The surface covered by the binder was a stretch of loop and short helix, rich in proline and flanked by arginines, on a catechol 2,3-dioxygenase-like lactoylglutathione lyase family enzyme from Actinomycetota. A 93-residue minibinder lay across it, mainly through its second and third helices. Every verdict on binding here came from evaluating a predicted structure, so neither structures nor outcomes were measured.

Target sequence: MDIASVPIRLARPTRDLEAARRFWVEGLGLDVLWESGADAEGGHALLMVGASGARWHLELVHDPDAHAASRPSPEDLLVLYLGVEIEPEVVERLVTCGGTRVASPNPYWQRWGVTVEDPDGYRLVLSHRSWE

Starting binder: GKYTLDYEYYLYDKDGNELDEDEIEELKEEALENGDYDLAFDKELFSEYLEQFVEYYEDMDKDDLKEKMEEQYQEVFSSEDYKFVLKVDLEEN

The two are predicted to dock like this:
């Protein structure tokens, strides 16, 4: 097994797929990779979003009960190392699209990034630093 | 929240000279021109972030929280060019 080369899926429940879509697609600019509605078997509607060429994506599953039980932690982060200046317009667009700019409980991310909560309370950090 | 926060911060250059507010504002303007964001130079945003930090850790003992804030912010916000020093005063509501 070569763990360094495997694709990564981050799966999260959401209480509102359309709100999550607005934040992740319209706000951050991710692409819709796959979506489906609930079927007659009582399945959950889902949305998969990502970026072309990336080996990671988000799966957002409409499950308000699972969302309520999960209680997103301020310390669970999705960090995007942009390696470039964070354009203020990107942060403004995330907020317009339902995000909330918040302080990280870790001063490191206060200094080296911008933290935005999505509509479900999950935290995205945009960092102007690079990770190599 | 449990605590009312009052604070001051200071920047010192490599020679140990304290920067005044005009000098700090000049550093902020230069950082923005170079595309570098530095939270320590945006007092309104920094105040908002400190208030949220205190709220997040409000279950800590007052003296422990003061020490945590002063140590962590100094470590994180200092650079090769200046030393950042935070002084915190917390009062229980």
């Amino acid at each position: 097994m070569d763990i360094a080369s495997v694709p990564i899926r981050l799966a999260r429940p959401t209480r509102d797929l359309e709100a999550a879509r607005r934040f992740w697609v319209e706000g951050l600019g991710l692409d819709v990779l796959w979506e489906s509605g609930a079927d007659a078997e009582g399945g959950h509607a889902l949305l998969m979003v990502g970026a072309s060429g990336a080996r990671w994506h988000l799966e957002l599953v409409h499950d308000p009960d699972a969302h309520a039980a999960s209680r997103p932690s301020p310390e669970d982060l999705l960090v995007l190392y942009l390696g470039v200046e964070i354009e203020p317009e990107v942060v403004e667009r995330l907020v317009t699209c339902g995000g909330t700019r918040v302080a990280s409980p870790n001063p490191y991310w206060q200094r080296w990034g911008v933290t935005v909560e999505d509509p479900d309370g999950y935290r995205l950090v945009l960092s102007h630093r690079s990770w190599e | 929240g449990k605590y009312t926060l009052d604070y001051e911060y200071y920047l010192y250059d490599k020679d140990g000279n304290e920067l005044d507010e005009d000098e700090i504002e000049e550093l902020k303007e230069e950082a923005l021109e170079n595309g570098d964001y530095d939270l320590a130079f945006d007092k309104e945003l920094f105040s908002e972030y400190l208030e949220q930090f205190v709220e997040y850790y409000e279950d800590m003992d007052k003296d422990d929280l003061k020490e945590k804030m002063e140590e962590q912010y100094q470590e994180v916000f200092s650079s090769e060019d200046y030393k950042f020093v935070l002084k915190v005063d917390l009062e229980e509501n």

At the start, binder helix 2 ran along target R101, A103 and P105, while helix 3 met target P107, Y108, Q110 and R111. Each trial made one substitution in the incumbent, the best binder so far, and was judged against it.

Trial 1, V76L, was computed to be unfavorable. In binder helix 3, valine had rested against target P107, Y108 and R111, with a backbone hydrogen bond to R111. With leucine, the binder could not be placed reliably. The longer side chain may have been too bulky for this site, and valine stayed.

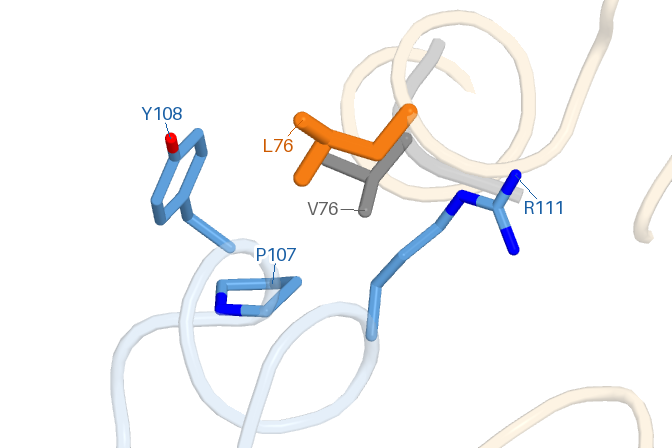
V76L is shown with the old side chain in gray, the new one in orange and target P107, Y108 and R111 in blue. Throughout, dashed lines are the polar contacts of just the one model drawn; some don't hold up in repeat predictions, and the text doesn't count them.

In trial 2, L39G was computed to be favorable. This loop leucine had leaned on target Q110, whereas glycine made no lasting contact. Binder Y49 gained hydrogen bonding to target Q110 and binder E48 met target A103, although helix 2 lost hydrogen bonds to target R101 and A103 and some packing on P105. Glycine's small size and flexibility perhaps let the binder settle differently. L39G was carried forward.

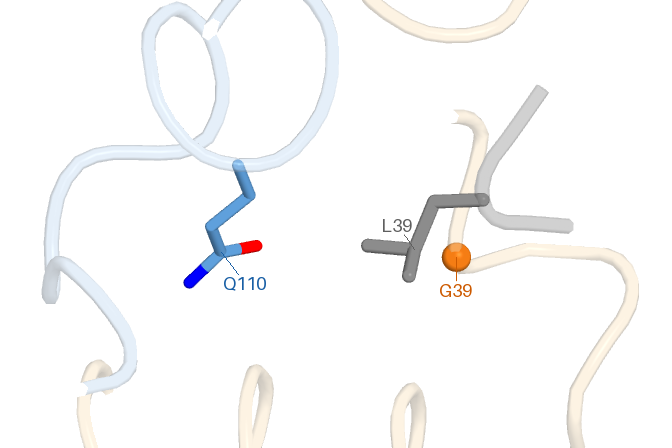
L39G is shown beside target Q110.

S78N, in trial 3, was computed to be unfavorable. Both residues bonded to target R111 through the backbone of the loop after binder helix 3. Binder Y82 gained a hydrogen bond to that arginine, but binder E48 and F77 lost their packing on target A103 and P107, respectively, which may have outweighed the gain.

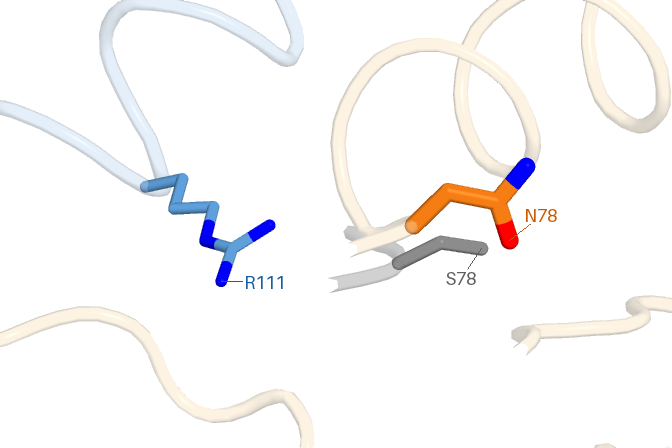
S78N appears with target R111.

Trial 4 made Y49S, which was computed to be favorable. The helix 2 tyrosine had packed against target A103 and Q110 and hydrogen-bonded to Q110. Serine still touched Q110 and now bonded to the backbone of target S104. Binder L45 came against target R101 and A103, and binder Q52 regained its bond to the A103 backbone, though some contacts elsewhere lapsed. A small side chain plausibly let the helix sit closer to the target loop. The design with L39G and Y49S became the incumbent.

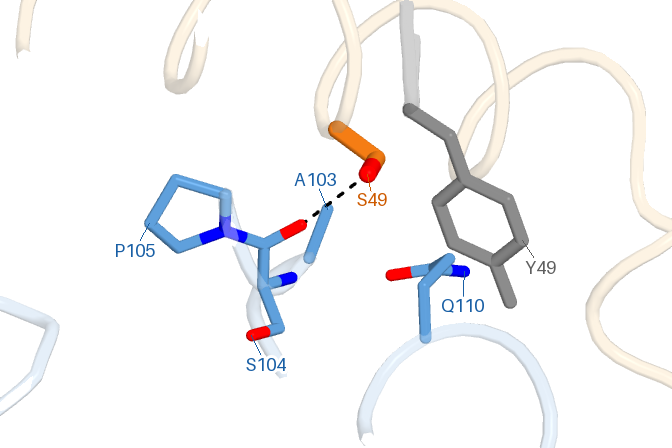
Y49S is drawn with target A103, S104, P105 and Q110.

For S79T in trial 5, the computed effect was neutral. Serine and threonine alike only grazed target R111 from this binder loop, so the added methyl group probably had little to engage. Binder S78 lost its backbone bond to the same arginine without evident cost, and the incumbent was kept.

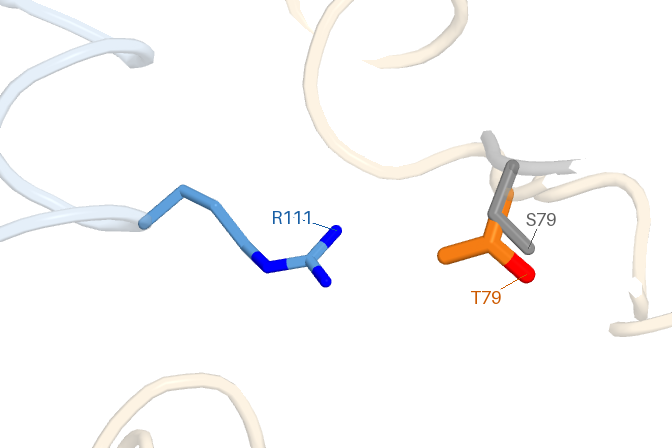
S79T is shown near target R111.

Trial 6, S49Q, was computed to be strongly unfavorable. Serine had bonded to the backbone of target S104 and touched Q110, but glutamine left no dependable model of the complex. Crowding at this close approach was a possible cause, although size alone could not be the whole explanation, since tyrosine had been accommodated earlier.

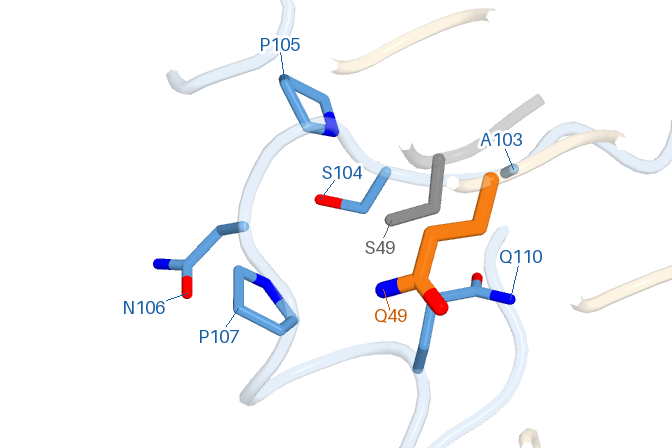
S49Q appears with target A103 through P107 and Q110.

The substitution in trial 7, Q52H, was computed to be unfavorable. From binder helix 2, glutamine had packed against target P105 and hydrogen-bonded to both the A103 backbone and R123. Histidine preserved the A103 and P105 contacts but not the bond to R123, and binder residues 76 to 78 lost their backbone bonds to target R111. A rigid ring apparently could not reproduce the reach of the flexible amide.

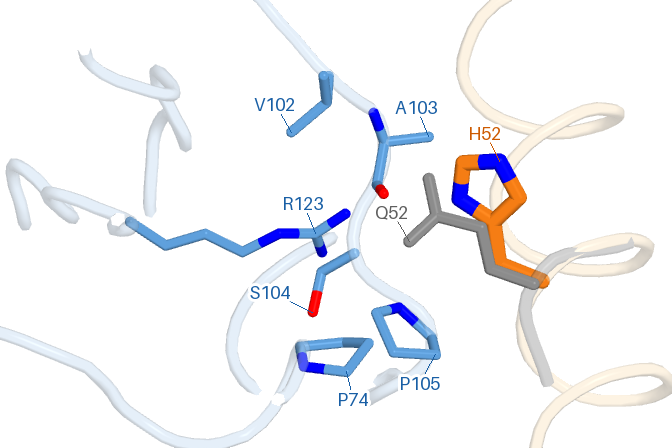
Q52H is shown among target residues including A103, P105 and R123.

In trial 8, Y37L was computed to be neutral and was not kept. The loop tyrosine had lain against target I86, R101 and V114, while leucine found no stable partner. That packing therefore seemed to add little to predicted binding.

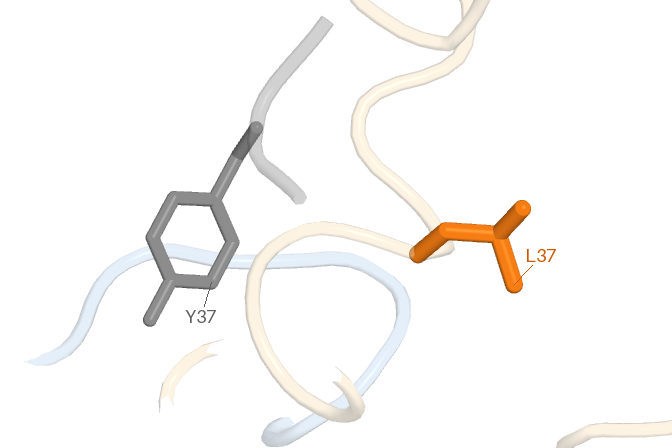
Y37L is shown with the old binder laid onto the new pose and no target residue near enough to draw.

Y37R, in trial 9, was also computed to be neutral. Arginine gave up the tyrosine's packing and merely brushed target R111, and binder L45 parted from target R101. Even a positive charge near the target's arginines was tolerated, suggesting that this loop position had room to adjust.

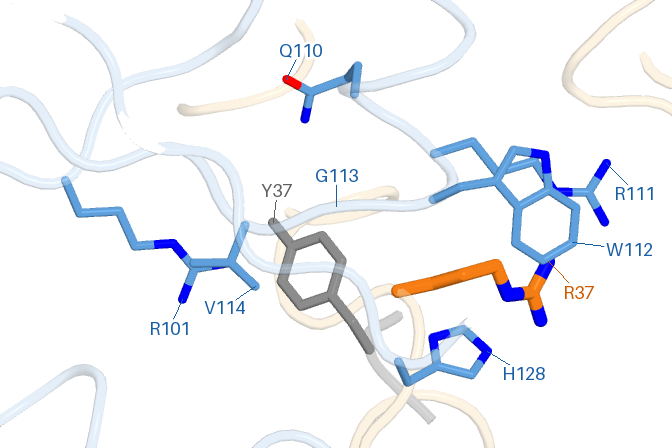
Y37R appears with target residues including R101, R111 and V114.

Trial 10 introduced E48F and was computed to be unfavorable. On binder helix 2, glutamate had scarcely reached target A103, and phenylalanine did no more. The contacts did not explain the result.

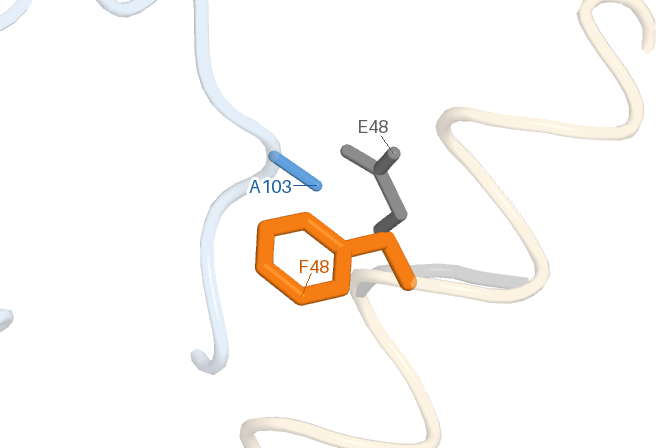
E48F is drawn beside target A103.

With E48L in trial 11, the computed outcome was again unfavorable. Leucine likewise only skimmed target A103, while binder L45 lost its packing on target R101, and binder V76 and S78 their backbone bonds to target R111. Both replacements exchanged a charge for a hydrophobic group with little to bury itself against, so this position may have been better suited to a polar residue.

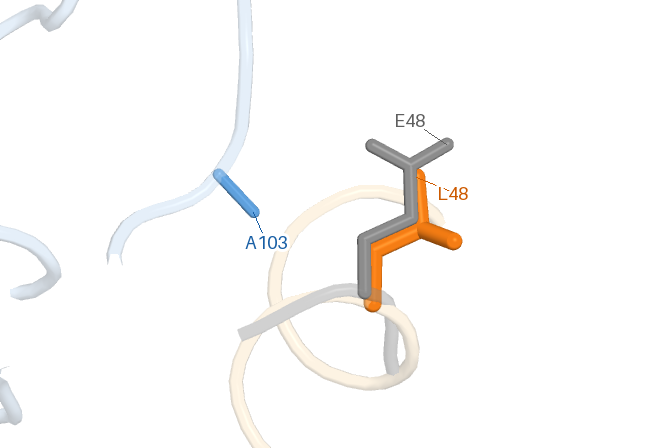
E48L is shown next to target A103.

Trial 12, Q52M, was computed to be unfavorable. Methionine lay against target A103 and P105 but made neither of glutamine's hydrogen bonds, to A103 and R123. Binder F53 also slipped off target P105, and binder V76 and F77 lost backbone bonds to target R111. Similar length and flexibility seemed insufficient without the polar amide.

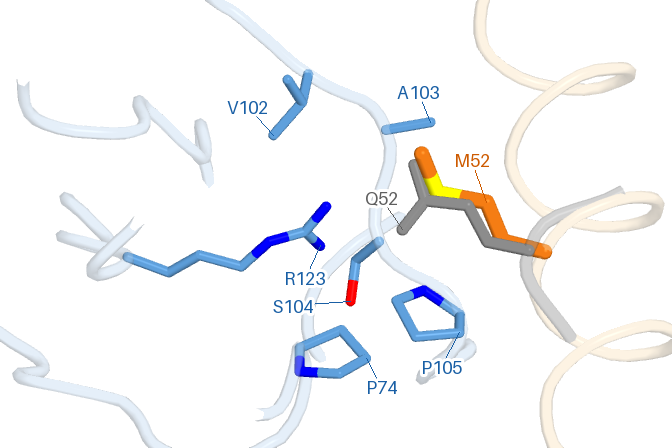
Q52M appears among target residues including A103, P105 and R123.

In trial 13, Y37F was computed to make no appreciable difference. Phenylalanine kept the ring's contacts with target I86 and V114 but not R101, which formed a salt bridge with binder D38. Binder G39 added a backbone bond to target Q110. Aromatic, aliphatic and charged residues had all fared alike here, and tyrosine remained.

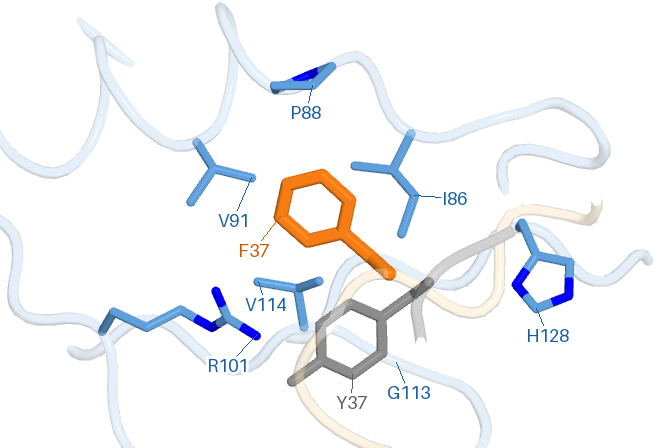
Y37F is drawn with target residues including I86, R101 and V114.

Q52Y, the substitution in trial 14, was computed to be strongly unfavorable. Tyrosine rested on target P74 and P105, abandoning the hydrogen bonds to A103 and R123. Binder F53 lost its contact with target P105, and binder S78 its bond to target R111. Every replacement of Q52 had lost the R123 bond, which suggested a shared cause, perhaps compounded here by bulk.

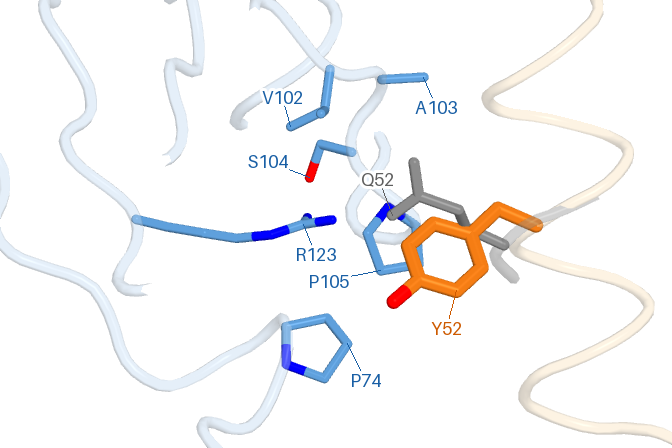
Q52Y is shown with target residues including P74, A103, P105 and R123.

Trial 15 made V76A, which was computed to be neutral. Alanine retained only target P107 among valine's partners, and the backbone bonds from binder residues 76 to 78 to target R111 disappeared. A new salt bridge from binder D36 to that arginine may have compensated. The position seemed to tolerate shrinking better than growth, although leucine had been tried in the starting design. Valine was retained.

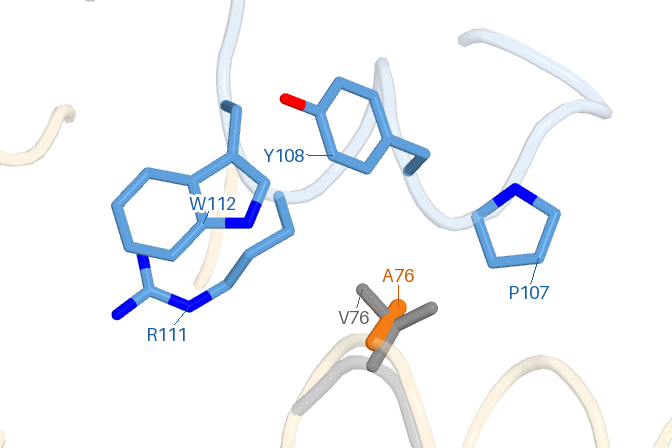
V76A appears with target P107, Y108, R111 and W112.

The computed effect of Y82F in trial 16 was neutral. Removing the hydroxyl from this loop residue ended its hydrogen bond to target R111, and binder V76 and S78 lost their backbone bonds there too. Binder A40 came against the arginine and binder G39 bonded to target Q110, possibly offsetting the losses. The incumbent stood.

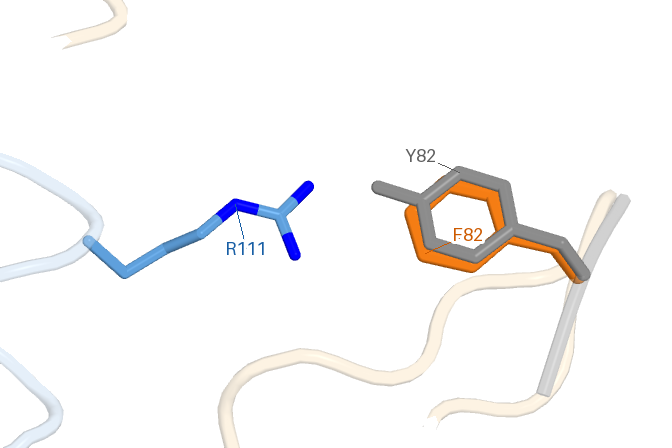
Y82F is drawn beside target R111.

In trial 17, S49A was computed to be neutral. Alanine kept the contact with target Q110 but lost the bond to the S104 backbone. Binder E48 gained packing on target A103, while binder F53 left target P105. The hydroxyl thus appeared dispensable, implying that serine's advantage over tyrosine lay mostly in its small size.

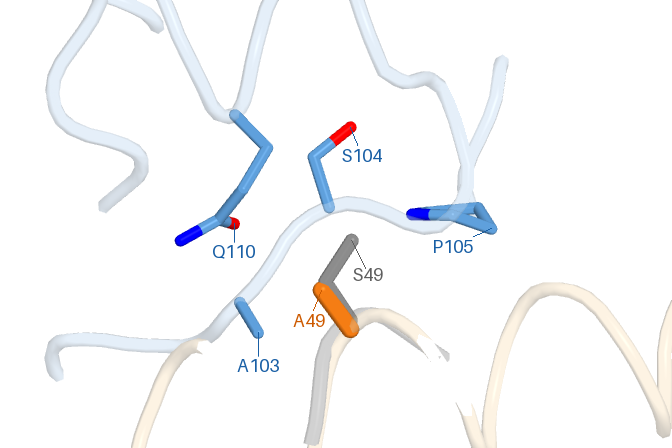
S49A is shown with target A103, S104, P105 and Q110.

The best design in the series carried L39G and Y49S, and it was computed to be far more favorable than the start.

Final binder: GKYTLDYEYYLYDKDGNELDEDEIEELKEEALENGDYDGAFDKELFSESLEQFVEYYEDMDKDDLKEKMEEQYQEVFSSEDYKFVLKVDLEEN

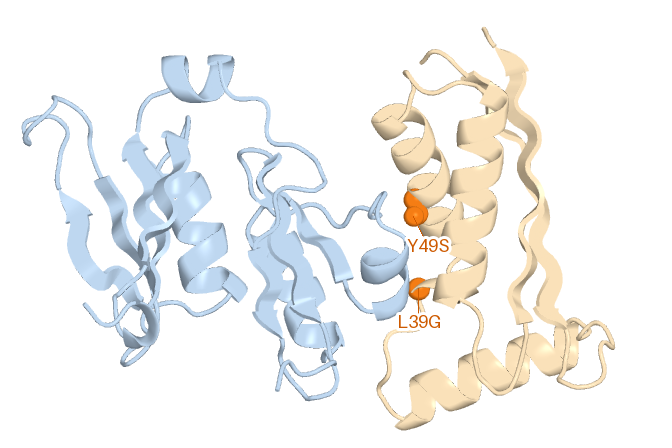
The whole final complex is shown with the target in pale blue, the binder in pale orange and the side chains that differ from the start as orange spheres.

Overall, the predictions favored a binder that laid helix 2 closely along target residues 101 to 107. Binder L45 and F53 supplied hydrophobic packing, and binder Y56 reached target P74 and E75. Position 49 was best kept small, as serine or alanine, and position 52 preferred glutamine, which linked the target's A103 backbone and R123. In binder helix 3, Y73, V76 and F77 covered target P107, while the nearby backbone engaged target R111 through bonds that could sometimes be lost without penalty. Of these packing residues, only V76 was varied.

Elsewhere on the binder, the predictions favored glycine over leucine at 39, glutamate over hydrophobic residues at 48, and serine over asparagine at 78, and they were indifferent to the substitutions tried at 37, 79 and 82. They weighed against leucine at 76 and histidine or methionine at 52, and most heavily against glutamine at 49 and tyrosine at 52.